The starting design is a nanobody against a DUF427 domain-containing protein from Hyphomonadaceae, with residues numbered sequentially along each chain rather than by an antibody scheme.

Target: MRRHLEPSPDHPISIESKATPVRIILAGEPVLVSRSHLELREASYPPALYLPHEEMDLSHLVPSDHSTWCPYKGEASYYHLRQADGTMVENAVWTYETPFPAVASIKNALAVYPDRVDAIQVG

Starting nanobody: EVQLVESGGGLVQPGGSLRLSCVGSGRFSSTYSVGWYRQAPGQEPEFLARIYIDGITKYADSVKGRFTISRDLAKSTVYLQMDYLKPEDTAVYYCNALGFLPHEEAWGQGTQVTVSS

The two are predicted to dock like this:
């Protein structure tokens, strides 16, 4: 049974736009590059960086049939990351295509698991 | 999404005990906060207990003192020990997992618990 919850003092969510570029490095190559990002802070979790997809070369992304549900953000869709040699890092990238209104600004922005890439370079 | 399988439900007399198990895939019990909920027909789901990643537990007032949540990290399993069961404990019991990156929630299929004389 999937729940829909609103952010609250017990589970706060904030999103800050930042003009700082972000580069995702995999196997020595920048596979995702954005001129700006959104920094999402949720509860006591580490911040998550969301990269606006409209500025980026998406050729390294392969759609996945994997999905997850966040009761505060909605359904997340996933992509694999394809390396230059054709190997894939499974489900390394997530996105919310229809996020709940409280987090509408992250719609279609891409977030990456830090432990599934070689580096996330900010700045 | 993480796969959860509940077991241990069944028919029990008032005053009896049951232990529910929730087995998850992968590194489930060390990377997810795991809780138990129950739902009787026509009712909203009721929170019962949760064990957090750091091992801290929380209980609903309605079950405090009768229910105990625990985990076995080696077996990737979370348990709900239910003692002094009453007819009003009759419900489908669901295991719930919360992840934090991204924040995600998954449910098991449920296991029926029936308490009757």
């Amino acid at each position: 049974m999937r729940r829909h919850l609103e952010p609250s003092p017990d589970h706060p969510i904030s999103i800050e736009s930042k003009a700082t570029p972000v580069r995702i490095i995999l196997a020595g190559e920048p596979v995702l590059v954005s001129r700006s990002h959104l920094e999402l802070r949720e509860a006591s979790y580490p911040p998550a960086l969301y990269l606006p997809h409209e500025e980026m070369d998406l050729s390294h992304l392969v759609p996945s049939d994997h999905s997850t549900w966040c009761p505060y953000k909605g359904e997340a869709s996933y992509y694999h990351l394809r390396q230059a040699d054709g190997t894939m890092v499974e489900n390394a990238v997530w996105t919310y295509e229809t996020p709940f209104p409280a987090v509408a600004s992250i719609k279609n922005a891409l977030a990456v698991y830090p432990d599934r890439v070689d580096a996330i370079q900010v700045g | 999404e993480v796969q959860l399988v509940e077991s241990g439900g069944g028919l029990v007399q008032p005053g009896g005990s049951l232990r529910l198990s929730c087995v998850g895939s992968g590194r489930f019990s060390s990377t997810y906060s795991v809780g138990w909920y129950r739902q009787a027909p026509g009712q909203e789901p009721e929170f019962l207990a949760r064990i957090y990643i750091d091992g801290i537990t929380k209980y609903a007032d309605s079950v405090k003192g009768r229910f105990t949540i625990s985990r076995d990290l080696a077996k990737s399993t979370v348990y709900l020990q239910m003692d002094y069961l009453k007819p009003e404990d009759t419900a489908v019991y669901y295991c719930n997992a919360l992840g934090f990156l991204p924040h995600e929630e998954a449910w098991g299929q449920g296991t029926q618990v029936t308490v009757s004389s």

It sits mainly on its CDR3. Binder Phe100 to His103 lie across target Tyr45, Trp94, Tyr113 and the Cys70 to Tyr72 stretch, while binder Glu105 forms a salt bridge with target Arg3. All structures and binding effects here are computed, not measured. Below, substituted residues are always the binder's, and the partners they touch are the target's.

## Mutant 1

R27Y removes an arginine near the like-charged Arg116, P102Q a proline against Trp94 and Tyr113, and H103M a histidine that hydrogen-bonds to Glu42. Predicted affinity turns out about unchanged, so the start remains the current lead.

The pose shifts. Gln102 hydrogen-bonds to Thr68, Lys73 and Tyr96, but Met103 loses the Glu42 bond and the packing on Pro71 and Tyr72. Gains and losses may cancel.

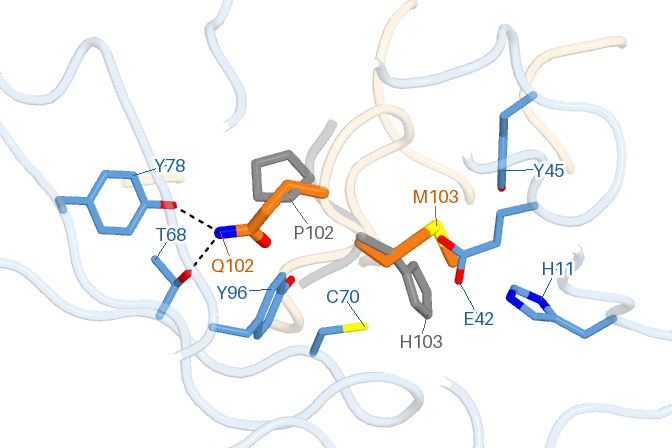
H103M and P102Q near target Glu42, Tyr45 and Thr68, with old side chains gray, new ones orange and target residues blue. Each close-up shows one of several predicted models, with close polar atoms joined by dashes; some don't hold up in repeat predictions, and the text doesn't count them.

## Mutant 2

L101F and P102F replace the two residues on Trp94, and E104R replaces a glutamate on Thr68. Judged against the current lead, the modelled hold is looser.

No reliable pose emerges. Two adjacent phenylalanines may crowd the loop, though the charge reversal could also matter.

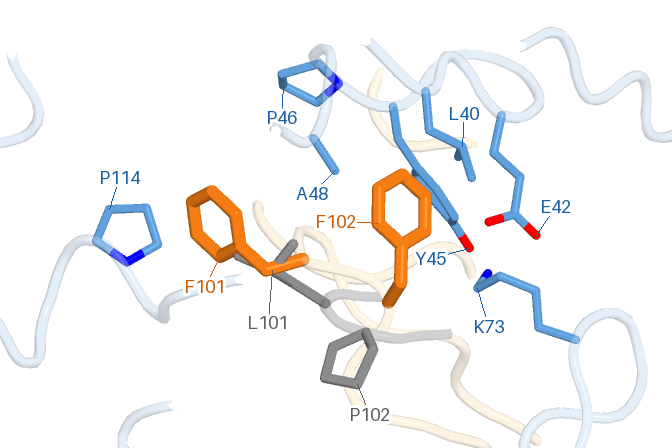
P102F and L101F with target Glu42, Tyr45 and Lys73.

## Mutant 3

G99F enlarges a glycine that grazes Tyr45, L101V shortens the leucine on Trp94, and E104Q neutralizes the Thr68 contact. Checked in silico, this looks like a downgrade.

The placement is uncertain, leaving no contacts to explain the loss.

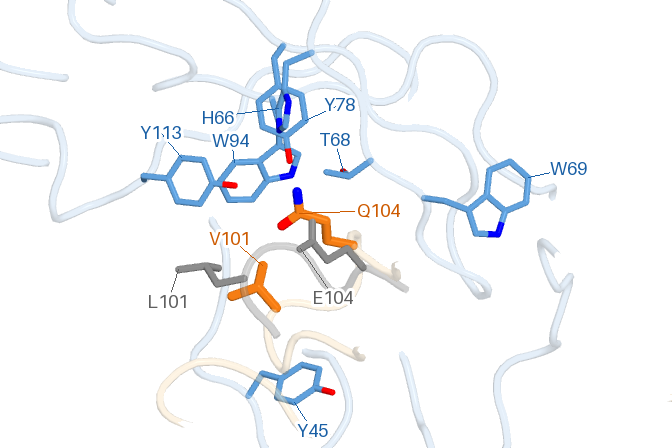
L101V and E104Q laid onto the earlier pose, with target Thr68, Trp94 and Tyr113.

## Mutant 4

G99T changes that same glycine, and F100E replaces a ring resting on Tyr45 and Pro46. Predicted affinity comes out higher, and this becomes the current lead.

Thr99 makes no lasting contact and Glu100 keeps only Tyr45, but binder Leu101 now also reaches Ala48 and Pro114. The benefit may be indirect, through how the loop settles.

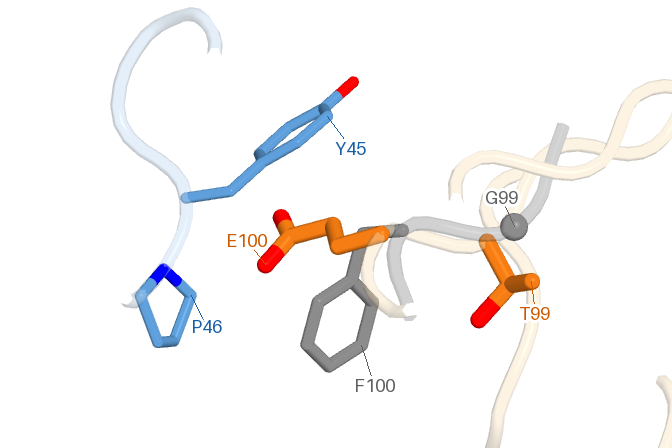
F100E and G99T beside target Tyr45 and Pro46.

## Mutant 5

I53P changes a CDR2 residue with no stable contact, and H103W replaces the histidine bonded to Glu42. The computed grip is looser than the current lead's.

Pro53 meets Tyr45 and Pro46, and Trp103 lies against His11, Cys70, Pro71 and Tyr72. However, the pose shifts, costing framework contacts and leaving binder Glu100 near target Glu42. That repulsion could offset the new packing.

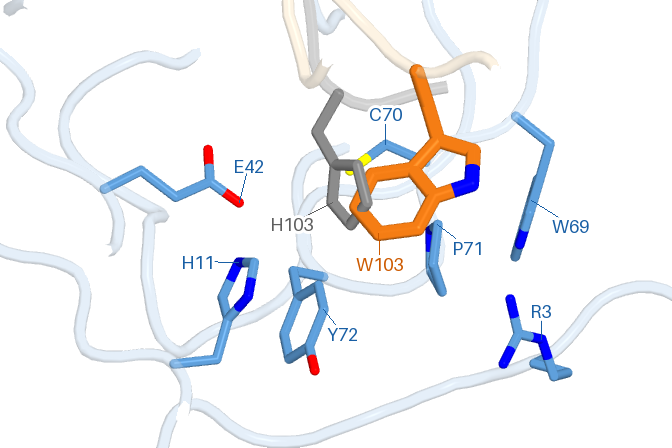
H103W with target His11, Glu42, Pro71 and Tyr72.

## Mutant 6

D54N alters an aspartate with no regular partner, E100V the glutamate on Tyr45, and L101N the leucine on Ala48, Trp94 and Pro114. In silico, it looks like a major downgrade.

No dependable pose is found. Losing leucine's hydrophobic packing is one possibility, but the substitutions can't be separated.

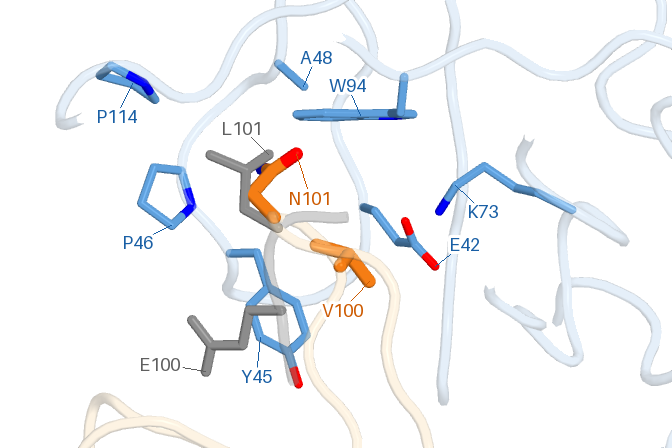
L101N and E100V with target Tyr45, Ala48 and Trp94.

## Mutant 7

E100V and L101N again replace the Tyr45 and Trp94 contacts, this time with H103W at the Glu42-bonded histidine. Affinity is predicted to be higher, making this the current lead.

Val100 packs against Glu42 and Tyr45, and its backbone bonds to Lys73. Asn101 bonds to the Pro46 backbone while still touching Trp94, and Trp103 covers Cys70 to Tyr72. The pose shifts much as in mutant 5, bringing binder Ser33 onto Tyr45 and binder Tyr52 onto Ser44, but now without an acid at position 100 facing Glu42. Given mutants 5 and 6, these substitutions probably depend on one another.

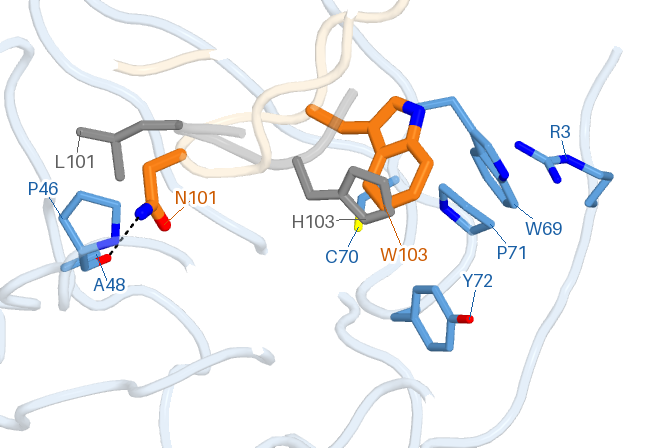
H103W and L101N with target Pro46, Pro71 and Tyr72.

## Mutant 8

S33D replaces the serine hydrogen-bonded to Tyr45, I53Y an isoleucine on Pro46, and D54L an aspartate brushing Ser44. Against the current lead, the modelled hold is much looser.

The mutant has no convincing pose. Extra bulk and charge around target Ser44 to Pro46 may be hard to accommodate.

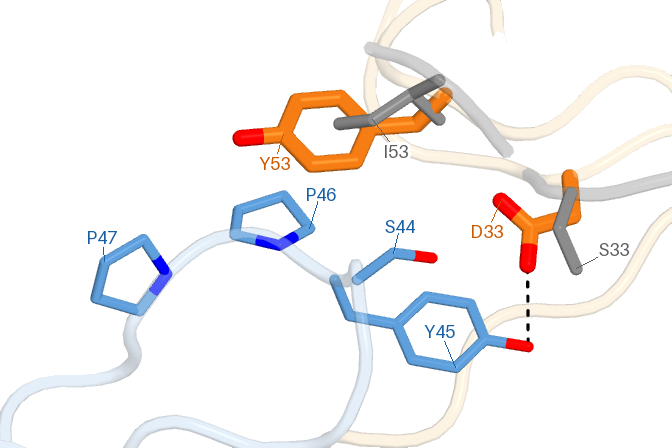
I53Y and S33D along target Ser44 to Pro47.

## Mutant 9

D54W alone swaps the aspartate at the edge of Ser44 for a large aromatic. The computation makes it a downgrade.

Trp54 does pack on Pro46, so the contacts don't explain the drop. Added contact is no guarantee of improvement.

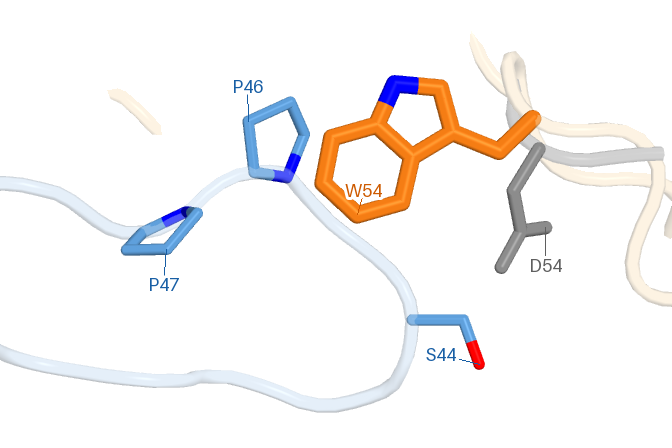
D54W near target Ser44, Pro46 and Pro47.

## Mutant 10

Y52F takes the hydroxyl off a ring touching Ser44 and Tyr45, and N101L replaces the asparagine bonded to the Pro46 backbone. Predicted affinity ends up far lower.

No pose can be trusted. Leucine served in earlier leads, but its side chain cannot make the hydrogen bond this shifted arrangement may need. Y52F could contribute too.

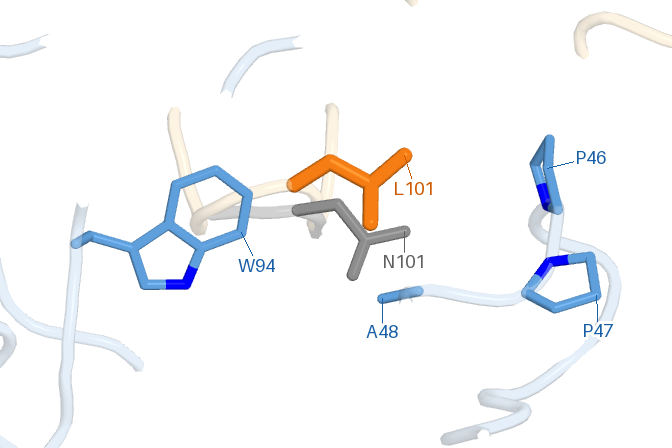
N101L with target Pro46, Ala48 and Trp94.

## Mutant 11

R27N removes an arginine now salt-bridged to Asp115, V100E the valine on Glu42 and Tyr45, and N101M the asparagine on Pro46 and Trp94. The expected hold is far looser than the current lead's.

The model settles on no clear pose. Returning an acid to Glu42's neighborhood and giving up two polar contacts are all plausible costs.

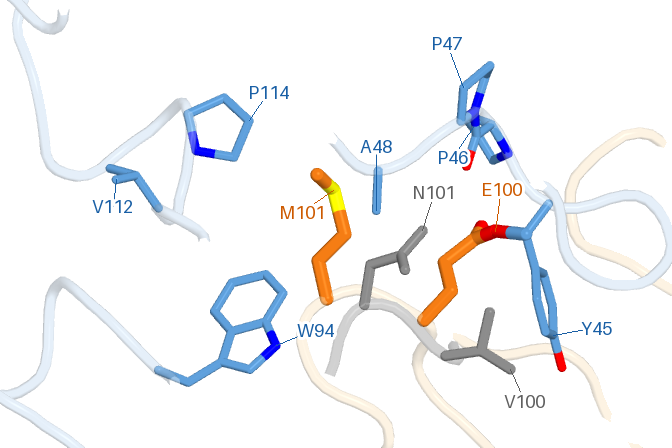
N101M and V100E with target Tyr45, Pro46 and Trp94.

## Mutant 12

P102A trims only the proline against Trp94 and Tyr113. Run in silico, it looks like a severe downgrade.

The pose becomes unreliable. Alanine probably gives up both packing surface and loop rigidity. Glutamine was tolerated in mutant 1, although in another background and with hydrogen bonds of its own.

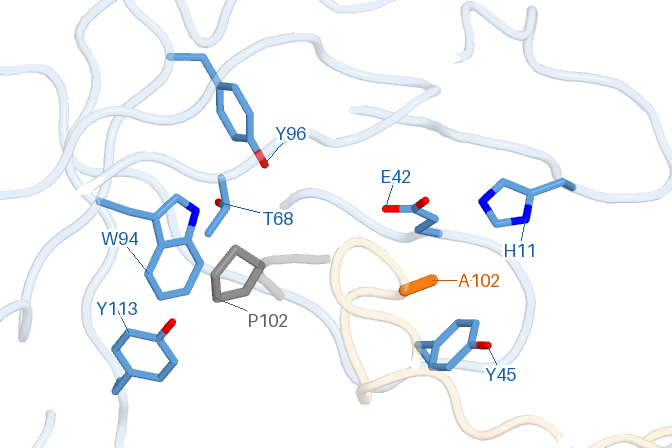
P102A laid onto the earlier pose, with target Trp94 and Tyr113.

## Mutant 13

S33L replaces the serine bonded to Tyr45, D54Y the aspartate skimming Ser44, and E105K the glutamate paired with Arg3. Computed affinity turns out much lower.

No credible pose results. Leucine cannot keep serine's hydrogen bond, and lysine would likely repel Arg3, so either could be responsible, as could the tyrosine.

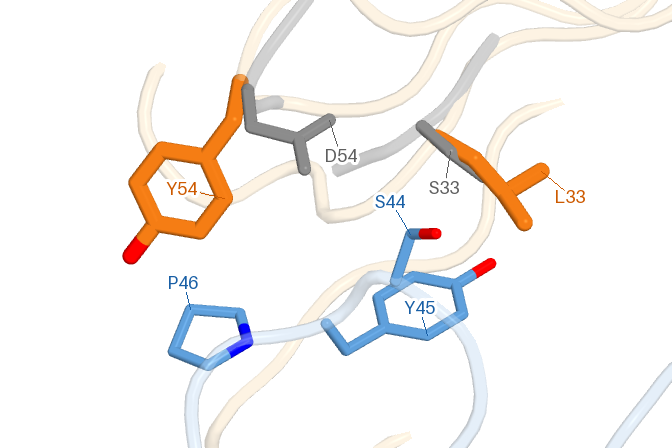
D54Y and S33L laid onto the earlier pose, with target Ser44, Tyr45 and Pro46.

## Mutant 14

I53P comes alone this time, replacing the isoleucine on Pro46. The predicted hold is far firmer, and this becomes the current lead.

Pro53 packs on both Tyr45 and Pro46, and binder Asn101 trades its Pro46 bond for one to Tyr50. A compact, rigid ring probably fits this target loop well. Mutant 5 differs only in having Glu100 and Leu101, which shows how much the surrounding sequence counts.

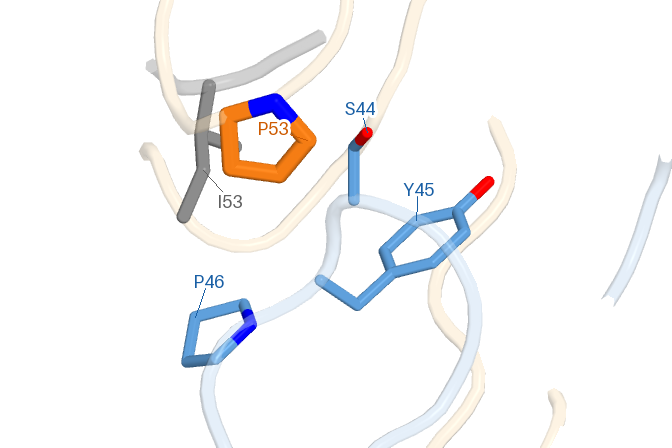
I53P against target Ser44, Tyr45 and Pro46.

## Mutant 15

T57I changes a residue with no consistent contact, K58D a lysine just reaching Asp10, and T99L a threonine grazing Tyr45. In silico this looks like an upgrade, and it takes over as the current lead.

Ile57 and Asp58 have no steady partners, while Leu99 packs on Tyr113. Binder Ser29, Asp54 and Leu98 gain contacts with Asp115, Pro46 and Tyr45, respectively. Leucine on an aromatic face is the most direct explanation, but it is not tested alone.

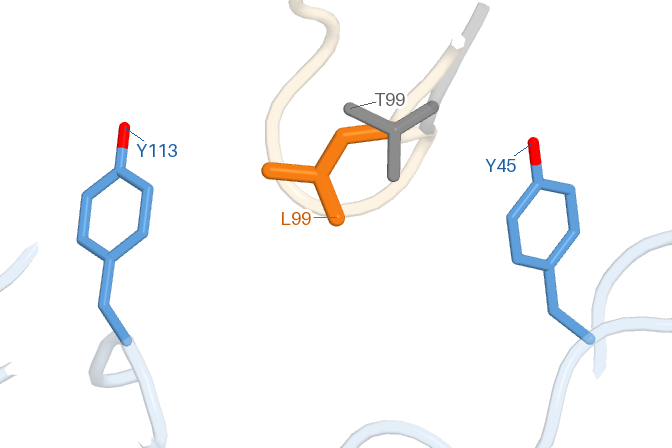
T99L with target Tyr45 and Tyr113.

## Mutant 16

S33W replaces the serine on Tyr45, and N101D an asparagine now hydrogen-bonded to Glu42, Tyr50 and Lys73. Predicted affinity is far lower.

The nanobody adopts a different pose, with Trp33 only brushing Arg3 and Asp101 scarcely reaching Tyr113. Tryptophan may not fit in serine's place, and aspartate would exchange a hydrogen-bond donor for a negative charge beside Glu42.

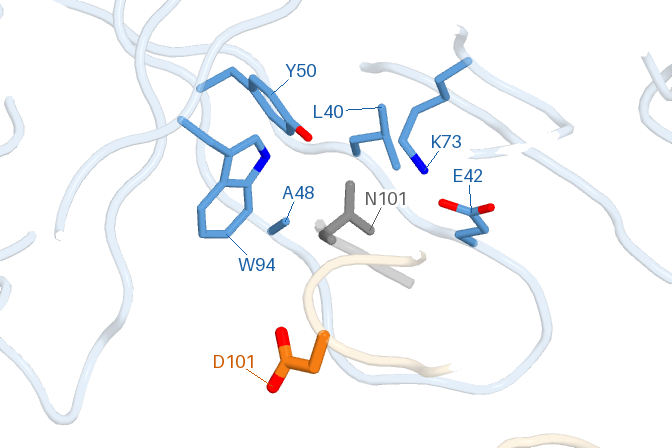
N101D with target Glu42, Tyr50 and Lys73.

## The overall picture

The best design is mutant 15, predicted to bind far better than the start, with a confidently modelled interface. It carries I53P, T57I, K58D, G99L, F100V, L101N and H103W.

Final nanobody: EVQLVESGGGLVQPGGSLRLSCVGSGRFSSTYSVGWYRQAPGQEPEFLARIYPDGIIDYADSVKGRFTISRDLAKSTVYLQMDYLKPEDTAVYYCNALLVNPWEEAWGQGTQVTVSS

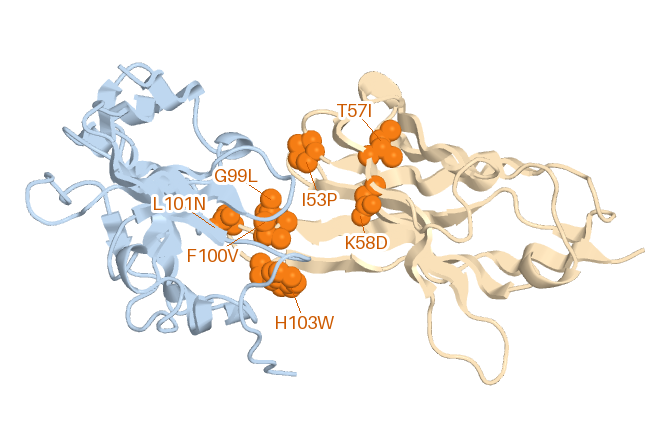
The whole final complex, with the target pale blue, the binder pale orange and side chains that differ from the start as orange spheres.

The predictions favor a binder that surrounds target Tyr45 and Pro46, using a small hydrogen-bonding serine at 33, an aromatic at 52 and proline at 53. In CDR3 they favor leucine at 99 against Tyr113, uncharged valine at 100 beside Glu42, and a neutral amide at 101 bonding to Glu42, Tyr50 and Lys73. Proline at 102 packs on Trp94 and Tyr113, and tryptophan at 103 covers Cys70 to Tyr72. Several of these choices arrive in groups and are best kept together.

In this pose, the predictions argue against alanine at 102 and tryptophan at 54. With less certainty, since other substitutions come along, they also disfavor acids at 100 or 101 facing Glu42, hydrophobic replacements for Asn101, and anything larger than serine at 33.